The starting design was a nanobody directed against a DUF4878 domain-containing protein from Bacteroidales.

Target sequence: MKNIASWKLILLGVMASACGGNMEKEYEQAKLTAEGFSAAFFNMDFDRAASFCAPESYPWIRFKASNITEKDLEVYNREQRLAESELDDLTFRNDSTAVAVCNLSHVLLTDSLERQATMAQEMTFRIPLIKRDGKWLVKMEGPLQSVK

Starting nanobody: QVQLVESGGGSVQAGGSLRLSCVASGDTFSIEVYGWFRQAPGKEREGVAALNTGSGSTYYADSVKGRFTVSLDNAKNTVYLQMNSLKPEDTALYYCAAVVPPPGSTSISDFKNYWGQGTQVTVSA

Backbone model:
């Protein structure tokens, strides 16, 4: 068993970094919001996705949900793995706005005239964020846009 | 209930323009978002433009921004898609959508959506 002291030093390093600025606290909260939202949204848990959002996002979540057909769900339900989200980049544009870029795997796509959806192995999405009442929230001003 | 009827599709040469119309009837006051979608053979469905009826906010896909304009005439219950500087890659079936949340619902997933039949746009090189 290697050293209780090593774990204490690691914990102190992390705590010192956290105490070192509001930027780290801002980053962590915004990261949790973006990752939580994308995991819910891309697994069609739209009520949970909405819990990460400013109310302006709600019409656009419904807009996305309205595009999902029963055949799309058949494809999704065959997939034995959930969409997984990982933050790639988080850029703060100012005190109250930011953009997260999330990499997603196993994302449901619709891409043919026969309307049979497929599972994409990897996609990237921009997720706009806004700070309201001290909390970073997703603020969709339209459907989410894929990057690349 | 809401009913949507598209018109204005057709064939045009690259660089040309078309204006699509979508006439809504029925319970149009409940419509939260009007959307324009397109789907070409072998491609995923793409949200092209949308308009939030409450805020007036508009959305455009990057592929059409600056070329397409969505607008709403409330007196006629008609949403338009003005398409300028058309390219062959704009060839698709275009359809109108309306998103309606049910009254008094607290669930974001609880909604009705309505779709038009679609109108074909073909852009030749």
């Amino acid at each position: 068993m290697k050293n209780i002291a090593s774990w204490k030093l690691i914990l102190l390093g992390v705590m010192a970094s956290a105490c070192g600025g509001n930027m780290e606290k801002e980053y962590e909260q915004a990261k949790l919001t973006a990752e939580g939202f994308s995991a819910a949204f891309f697994n069609m848990d739209f009520d949970r996705a909405a819990s990460f959002c400013a109310p302006e996002s709600y019409p656009w979540i419904r807009f996305k949900a309205s595009n999902i057909t029963e055949k799309d769900l058949e494809v999704y339900n065959r997939e034995q793995r959930l969409a997984e989200s990982e933050l790639d980049d988080l850029t703060f544009r100012n005190d109250s706005t930011a953009v997260a870029v999330c990499n997603l795997s196993h994302v449901l796509l619709t891409d043919s005239l026969e309307r049979q959806a497929t599972m994409a192995q990897e996609m990237t999405f921009r997720i706009p964020l806004i700070k309201r009442d001290g909390k970073w929230l997703v603020k969709m001003e339209g459907p989410l846009q894929s990057v690349k | 209930q809401v009913q949507l009827v598209e018109s204005g599709g057709g064939s045009v040469q690259a660089g040309g323009s078309l204006r699509l119309s979508c006439v809504a009837s029925g319970d149009t006051f409940s419509i939260e978002v009007y959307g324009w979608f397109r789907q070409a053979p072998g491609k995923e469905r793409e949200g092209v433009a949308a308009l939030n009826t409450g805020s007036g906010s508009t959305y455009y896909a990057d592929s059409v921004k600056g070329r397409f304009t969505v607008s709403l005439d409330n007196a006629k219950n008609t949403v338009y898609l003005q398409m300028n500087s058309l390219k062959p890659e704009d060839t698709a079936l275009y359809y109108c959508a309306a998103v309606v949340p049910p009254p008094g619902s607290t669930s974001i997933s609880d909604f009705k959506n309505y779709w038009g039949q679609g109108t074909q746009v073909t852009v030749s090189a």

All structures and binding changes described here come from computational prediction, not experiment. Residues are numbered sequentially along each chain, not by an antibody scheme.

The nanobody sat across the target's helical stretch from Tyr58 to Asn67. In CDR1, Glu32 formed a salt bridge with target Arg62, while Val33 lay against target Pro59, Trp60 and Phe63. CDR2 reached target Trp60 and the loop around Pro143. CDR3 hydrogen-bonded to target Asp47 and Ser66, with its Ile108 and Phe111 resting on the helices. This design was the first template, and any mutant that improved on the template replaced it.

The first mutant combined G35R and I108L. Gly35 in CDR1 only grazed target Phe63, whereas Ile108 filled a site formed by target Phe46, Asp47, Ala50, Tyr58, Ile61 and Arg62. By prediction, this mutant should bind far less avidly than the template. No reliable pose emerged. A long, charged arginine may fit poorly beside Phe63, but the two substitutions could not be separated.

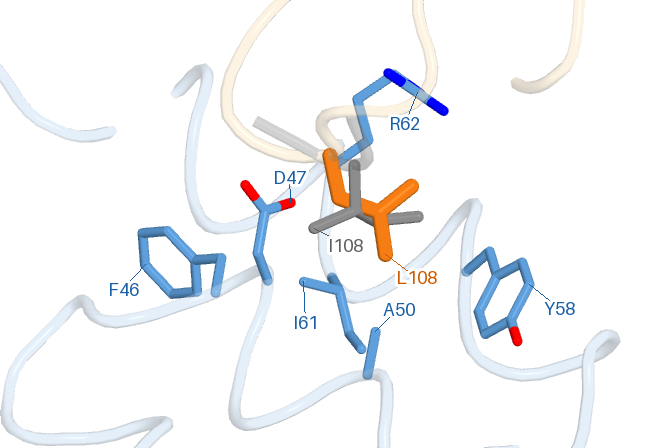
I108L near target Phe46, Tyr58 and Ile61, with the old side chain gray, the new one orange and target residues blue. Here and below, any dashes link polar atoms that lie close in one sampled model; a bond that most other predictions lack is treated as absent in the text.

I108T was paired with S109R. Ile108 occupied that largely hydrophobic site, and both it and Ser109 hydrogen-bonded to target Asp47 through their backbones. Against the template, the pair was predicted to make a poorer binder. The pose was uncertain, though the smaller, more polar threonine plausibly covered the site less well.

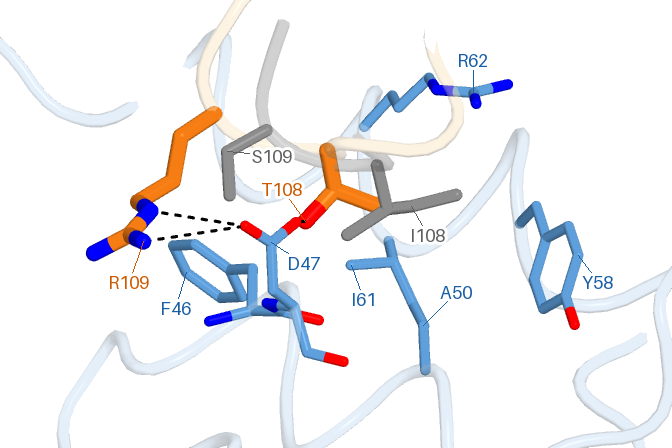
I108T and S109R near target Asp47, Tyr58 and Ile61.

N52S and Y59F both altered CDR2, where Asn52 brushed target Pro59 and Trp60, and Tyr59 rested on target Gly142, Pro143 and Gln145. With these substitutions, the nanobody was expected to bind less tightly. Tyrosine's hydroxyl may have suited that partly polar loop, but without a dependable pose this remained a guess.

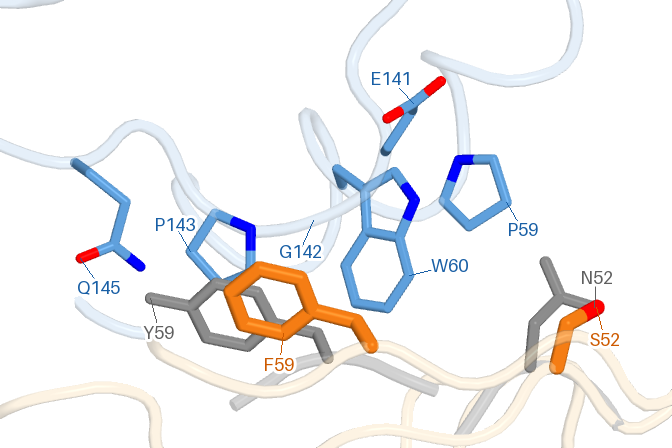
Y59F and N52S near target Trp60, Pro143 and Gln145.

G35I came with N113K. Gly35 offered target Phe63 no side chain, and Asn113 in CDR3 lay on target Ser66, hydrogen-bonding to its backbone. The predicted effect on binding was favorable, and this mutant became the template. Ile35 now packed against Phe63, while Lys113 kept the Ser66 bond. The pose shifted, drawing the nanobody's Val33 and Phe37 off Phe63 and bringing its Asn52 onto target Trp60. New hydrophobic contact and lysine's longer reach could both have helped.

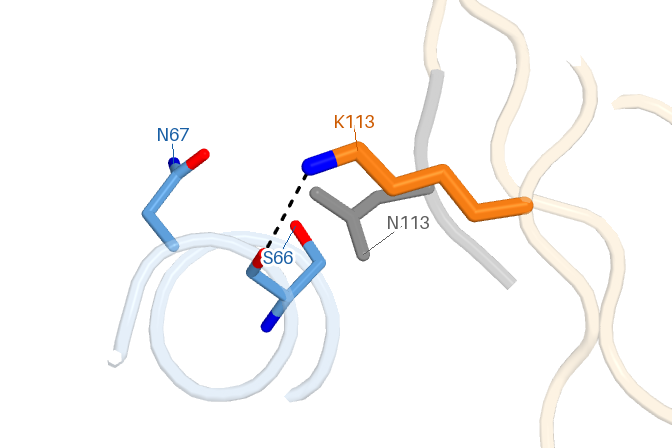
N113K near target Ser66 and Asn67.

S57A was combined with I108L. Ser57 in CDR2 touched target Trp60 and hydrogen-bonded to the backbone of target Glu141, while Ile108 still sat among target Phe46, Tyr58 and Ile61. The modelled mutant should bind much less avidly than the template. Ala57 scarcely reached either partner, and Leu108 kept Ala50, Tyr58 and Ile61 but left Phe46 and Arg62. Losing serine's hydroxyl was one plausible cost.

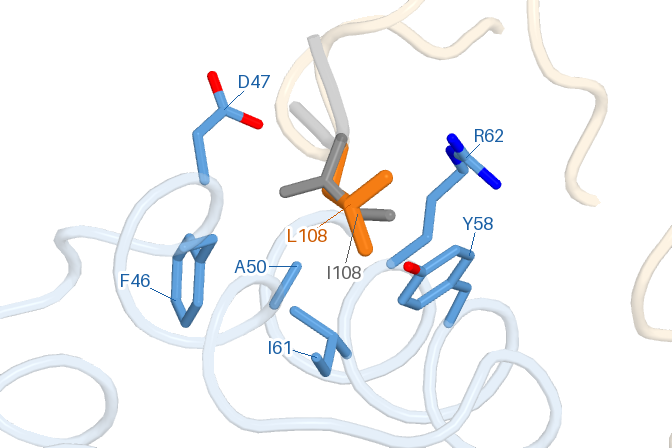
I108L among target Phe46, Ala50, Tyr58 and Ile61.

I108L was then paired with N52S. Ile108 had the same neighbors, and Asn52 by now pressed on target Pro59 and Trp60. Against the template, these substitutions were predicted to give a better binder, and both were carried forward. Ser52 stayed on Trp60, Leu108 lay on target Tyr58 and Ile61, and the nanobody's Val33 regained target Trp60 and Phe63. The smaller serine may have let the loops settle closer. Each substitution had already appeared in a weaker mutant, so its value evidently depended on context.

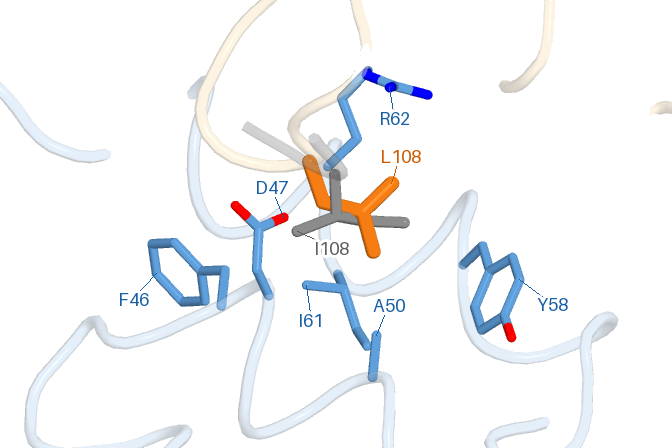
I108L near target Asp47, Tyr58 and Ile61.

S57I and L108F enlarged a side chain in each of two loops. Ser57 now hydrogen-bonded to target Trp60 and touched Glu141, while Leu108 contacted target Tyr58 and Ile61. With this pair, the nanobody was expected to bind far less tightly. Phe108 extended to target Phe46, Ala50 and Arg62, but Ile57 lost the Trp60 bond. The missing hydroxyl, or crowding by the new ring, may have outweighed the broader packing.

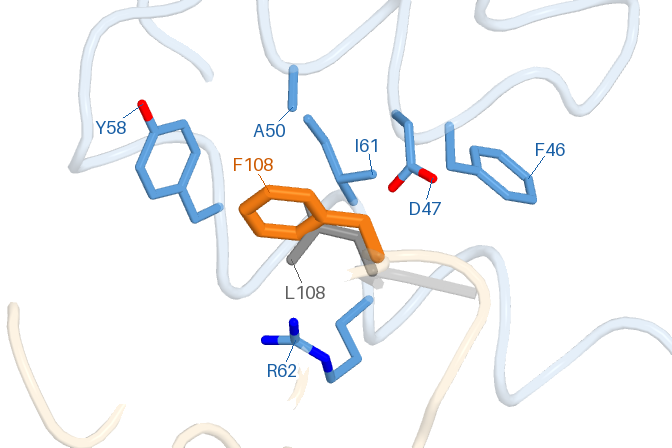
L108F among target Phe46, Ala50, Tyr58, Ile61 and Arg62.

T58Y accompanied S107R. Thr58 in CDR2 only skimmed target Glu141, whereas Ser107 in CDR3 hydrogen-bonded to target Asp47 and, through its backbone, to Arg62. The computed effect was strongly detrimental. The new tyrosine remained peripheral, and Arg107 formed a salt bridge with Asp47 while keeping the backbone bond. These contacts did not explain the loss.

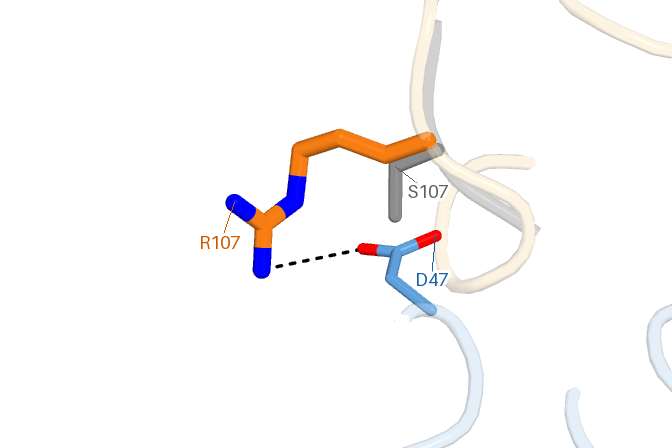
S107R beside target Asp47.

S52Y and S57R replaced the two serines flanking target Trp60, one packed against it and the other hydrogen-bonded to it. This mutant should bind far less avidly than the template, according to the prediction. It had no well-defined pose, perhaps because such large side chains could not fit around the tryptophan.

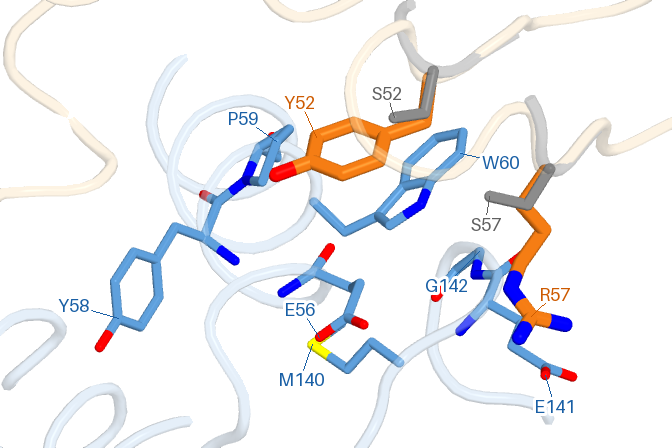
S57R and S52Y laid onto the template's pose, near target Pro59, Trp60 and Glu141.

E32Y was made with T58N. Glu32 touched target Pro59 and formed the salt bridge with Arg62, while Thr58 hardly met the target. Against the template, the pair was predicted to leave a much poorer binder. No pose could be trusted, but removing Arg62's charged partner seemed the likelier cause.

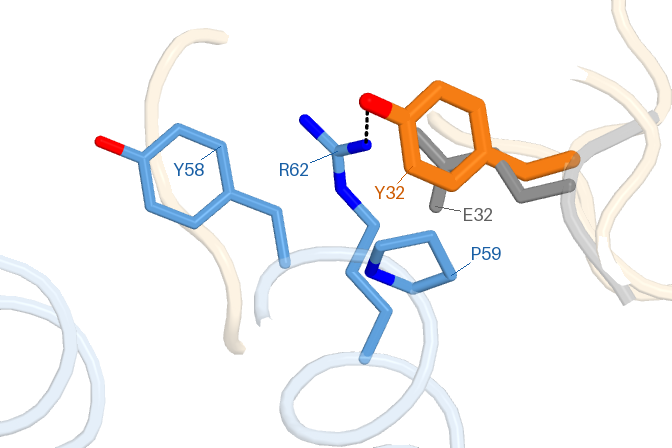
E32Y near target Tyr58, Pro59 and Arg62.

S107R returned alongside D110V. Ser107 hydrogen-bonded to target Asp47, and the backbones of both Ser107 and Asp110 bonded to target Arg62. With these substitutions, the nanobody was expected to bind much less tightly. The backbone bonds survived and Arg107 again paired with Asp47, although the nanobody's Val33 left target Trp60. Both Arg107 mutants had fared badly, suggesting that a compact hydrogen bond suited this spot better than a bulky salt bridge, though neither tested arginine alone.

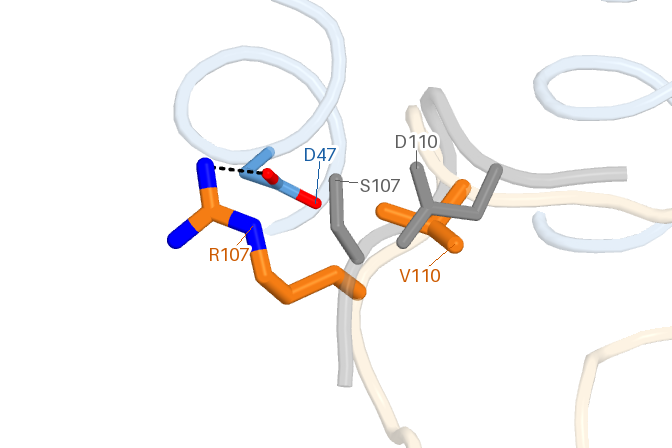
S107R and D110V, shown with target Asp47.

A50V was combined with V99H. The nanobody's Ala50 lay on target Trp60, and its Val99 on target Arg62 and Ser66. The predicted effect was severely detrimental. Val50 additionally reached target Phe63, but His99 made only glancing contact, and the nanobody's Val33 lost target Pro59, Trp60 and Phe63. Extra bulk probably disturbed a closely fitted center.

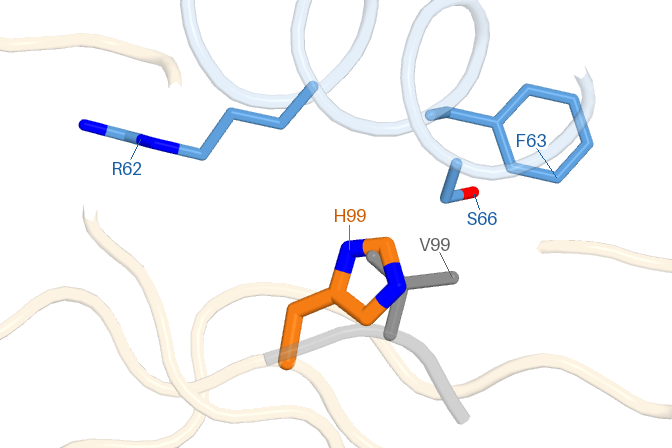
V99H near target Arg62, Phe63 and Ser66.

P101E and K113L both changed CDR3, where Pro101 rested on target Arg62 and Lys113 hydrogen-bonded to target Asn67. In the model, this mutant should bind far less avidly than the template. Its placement was unresolved. Leucine could not supply the side-chain hydrogen bond, and losing proline may have loosened the loop.

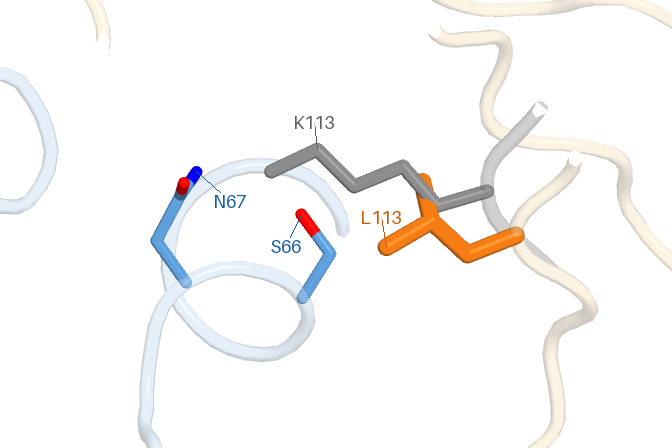
K113L near target Ser66 and Asn67.

S57T came with T58L. Ser57 hydrogen-bonded to target Trp60 and touched Glu141, which Thr58 merely grazed. Against the template, the pair was predicted to yield a poorer binder. Thr57 preserved serine's contacts, Leu58 stayed marginal, and the nanobody's Glu32 lost its packing on target Arg62. The local contacts offered no clear cause, but keeping a hydroxyl at 57 was not enough in this pairing.

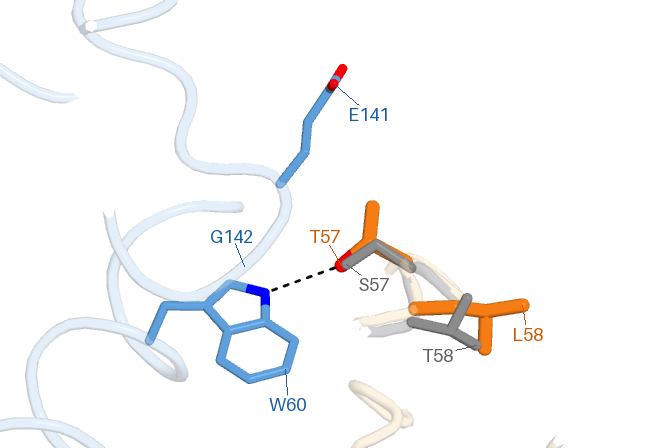
S57T and T58L near target Trp60, Glu141 and Gly142.

I35P was tested alone, replacing the isoleucine that packed against target Phe63. With I35P, the nanobody was expected to bind more tightly, and the mutant became the template. Pro35 kept the Phe63 contact, the nanobody's Glu44 reached target Glu114, and Lys113 regained its bond to the target's Ser66 backbone. Proline's compact, nonpolar ring may have covered Phe63 while allowing a better overall seat.

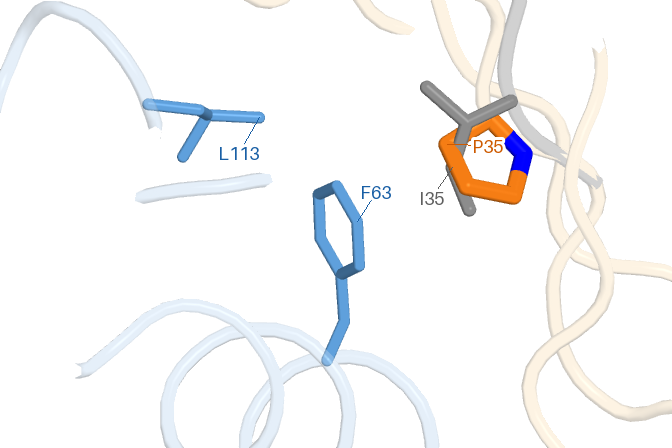
I35P near target Phe63 and Leu113.

S105N was paired with F111L in CDR3. Ser105 lightly touched target Arg62, and Phe111 spanned target Arg62, Ala65 and Ser66. The modelled effect was markedly detrimental. Asn105 made no lasting contact, while Leu111 kept the same neighbors. Elsewhere, the nanobody's Val33 and Ser57 lost interactions with target Trp60, and Ser107 lost its backbone bond to Arg62. The aromatic ring may have braced the interface better than leucine, though S105N could also have contributed.

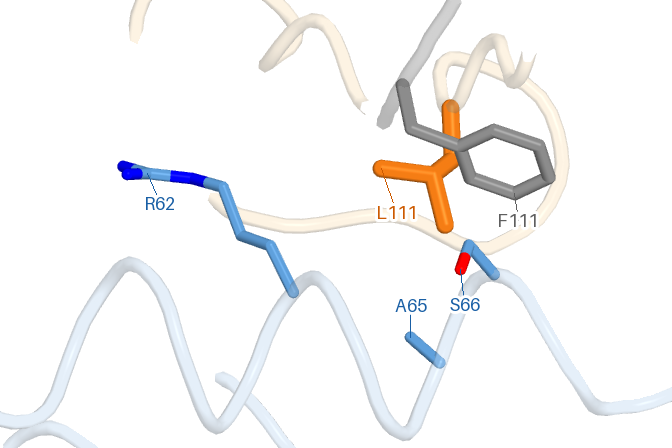
F111L near target Arg62, Ala65 and Ser66.

K113N restored the original asparagine in place of a lysine that hydrogen-bonded to target Asn67 and the Ser66 backbone. The K113N mutant should, by prediction, bind far less avidly than the template. Asn113 barely reached Ser66, and the nanobody's Val99 also lost that residue, although its Glu44 gained a salt bridge with target Arg115. This single substitution showed that lysine mattered here, probably because asparagine was too short in this pose.

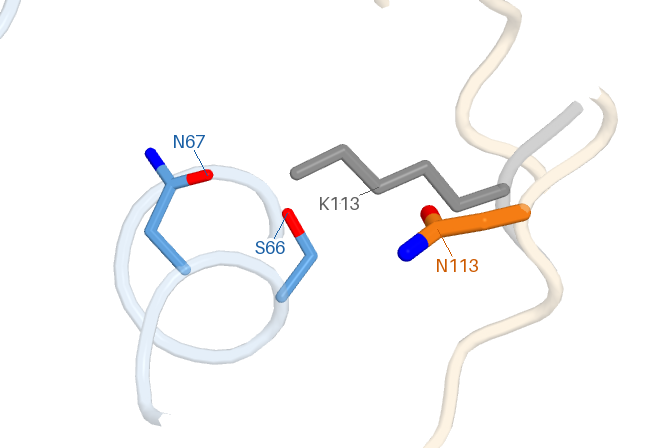
K113N beside target Ser66 and Asn67.

L51R altered a CDR2 residue that only brushed target Trp60. Against the template, it was predicted to leave binding essentially unchanged, and it was not kept. Arg51 was equally detached, and a new salt bridge between the nanobody's Glu44 and target Arg115 brought no evident gain. Position 51 probably contributed little to the interface.

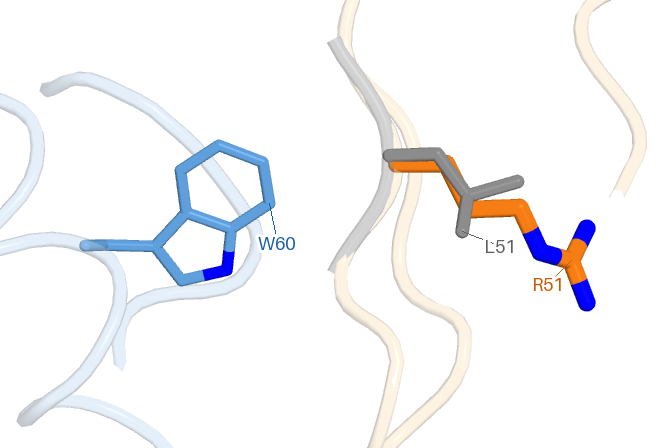
L51R near target Trp60.

The best design overall carried G35P, N52S, I108L and N113K. It had a confidently modelled interface and was predicted to bind far better than the starting nanobody.

Final nanobody: QVQLVESGGGSVQAGGSLRLSCVASGDTFSIEVYPWFRQAPGKEREGVAALSTGSGSTYYADSVKGRFTVSLDNAKNTVYLQMNSLKPEDTALYYCAAVVPPPGSTSLSDFKKYWGQGTQVTVSA

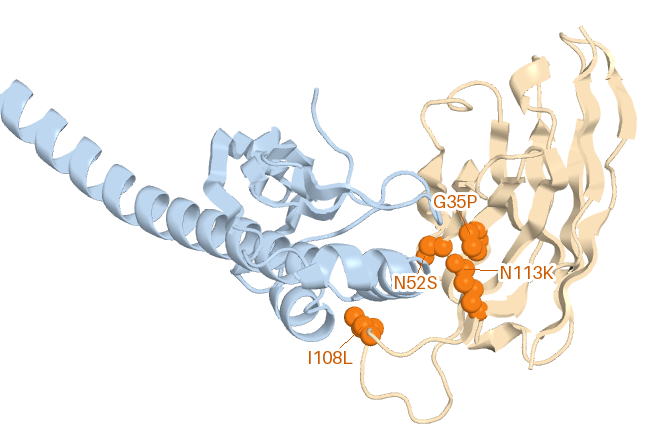
The final complex, with the target pale blue, the nanobody pale orange and the side chains that differ from the start as orange spheres.

The predictions favored a close fit to the target's helical stretch from Tyr58 to Asn67. The clearest preferences, each supported by a single substitution, were for compact, nonpolar Pro35 against target Phe63 and long, hydrogen-bonding Lys113 at target Ser66 and Asn67. Around target Trp60, they favored small side chains: Val33, Ala50, Ser52 and hydrogen-bonding Ser57. Target Arg62 was best served by acidic Glu32, with Val99, Pro101 and aromatic Phe111 packed alongside. Ser107 suited target Asp47, and an aliphatic residue at 108 suited target Tyr58 and Ile61. These latter preferences were less certain because they came from paired substitutions or from contacts alone.

The predictions argued against adding bulk around Trp60, placing arginine at binder position 35 or 107, removing the charge at 32, or shortening the side chain at 113. An added salt bridge or broader packing was not in itself a sign of stronger predicted binding.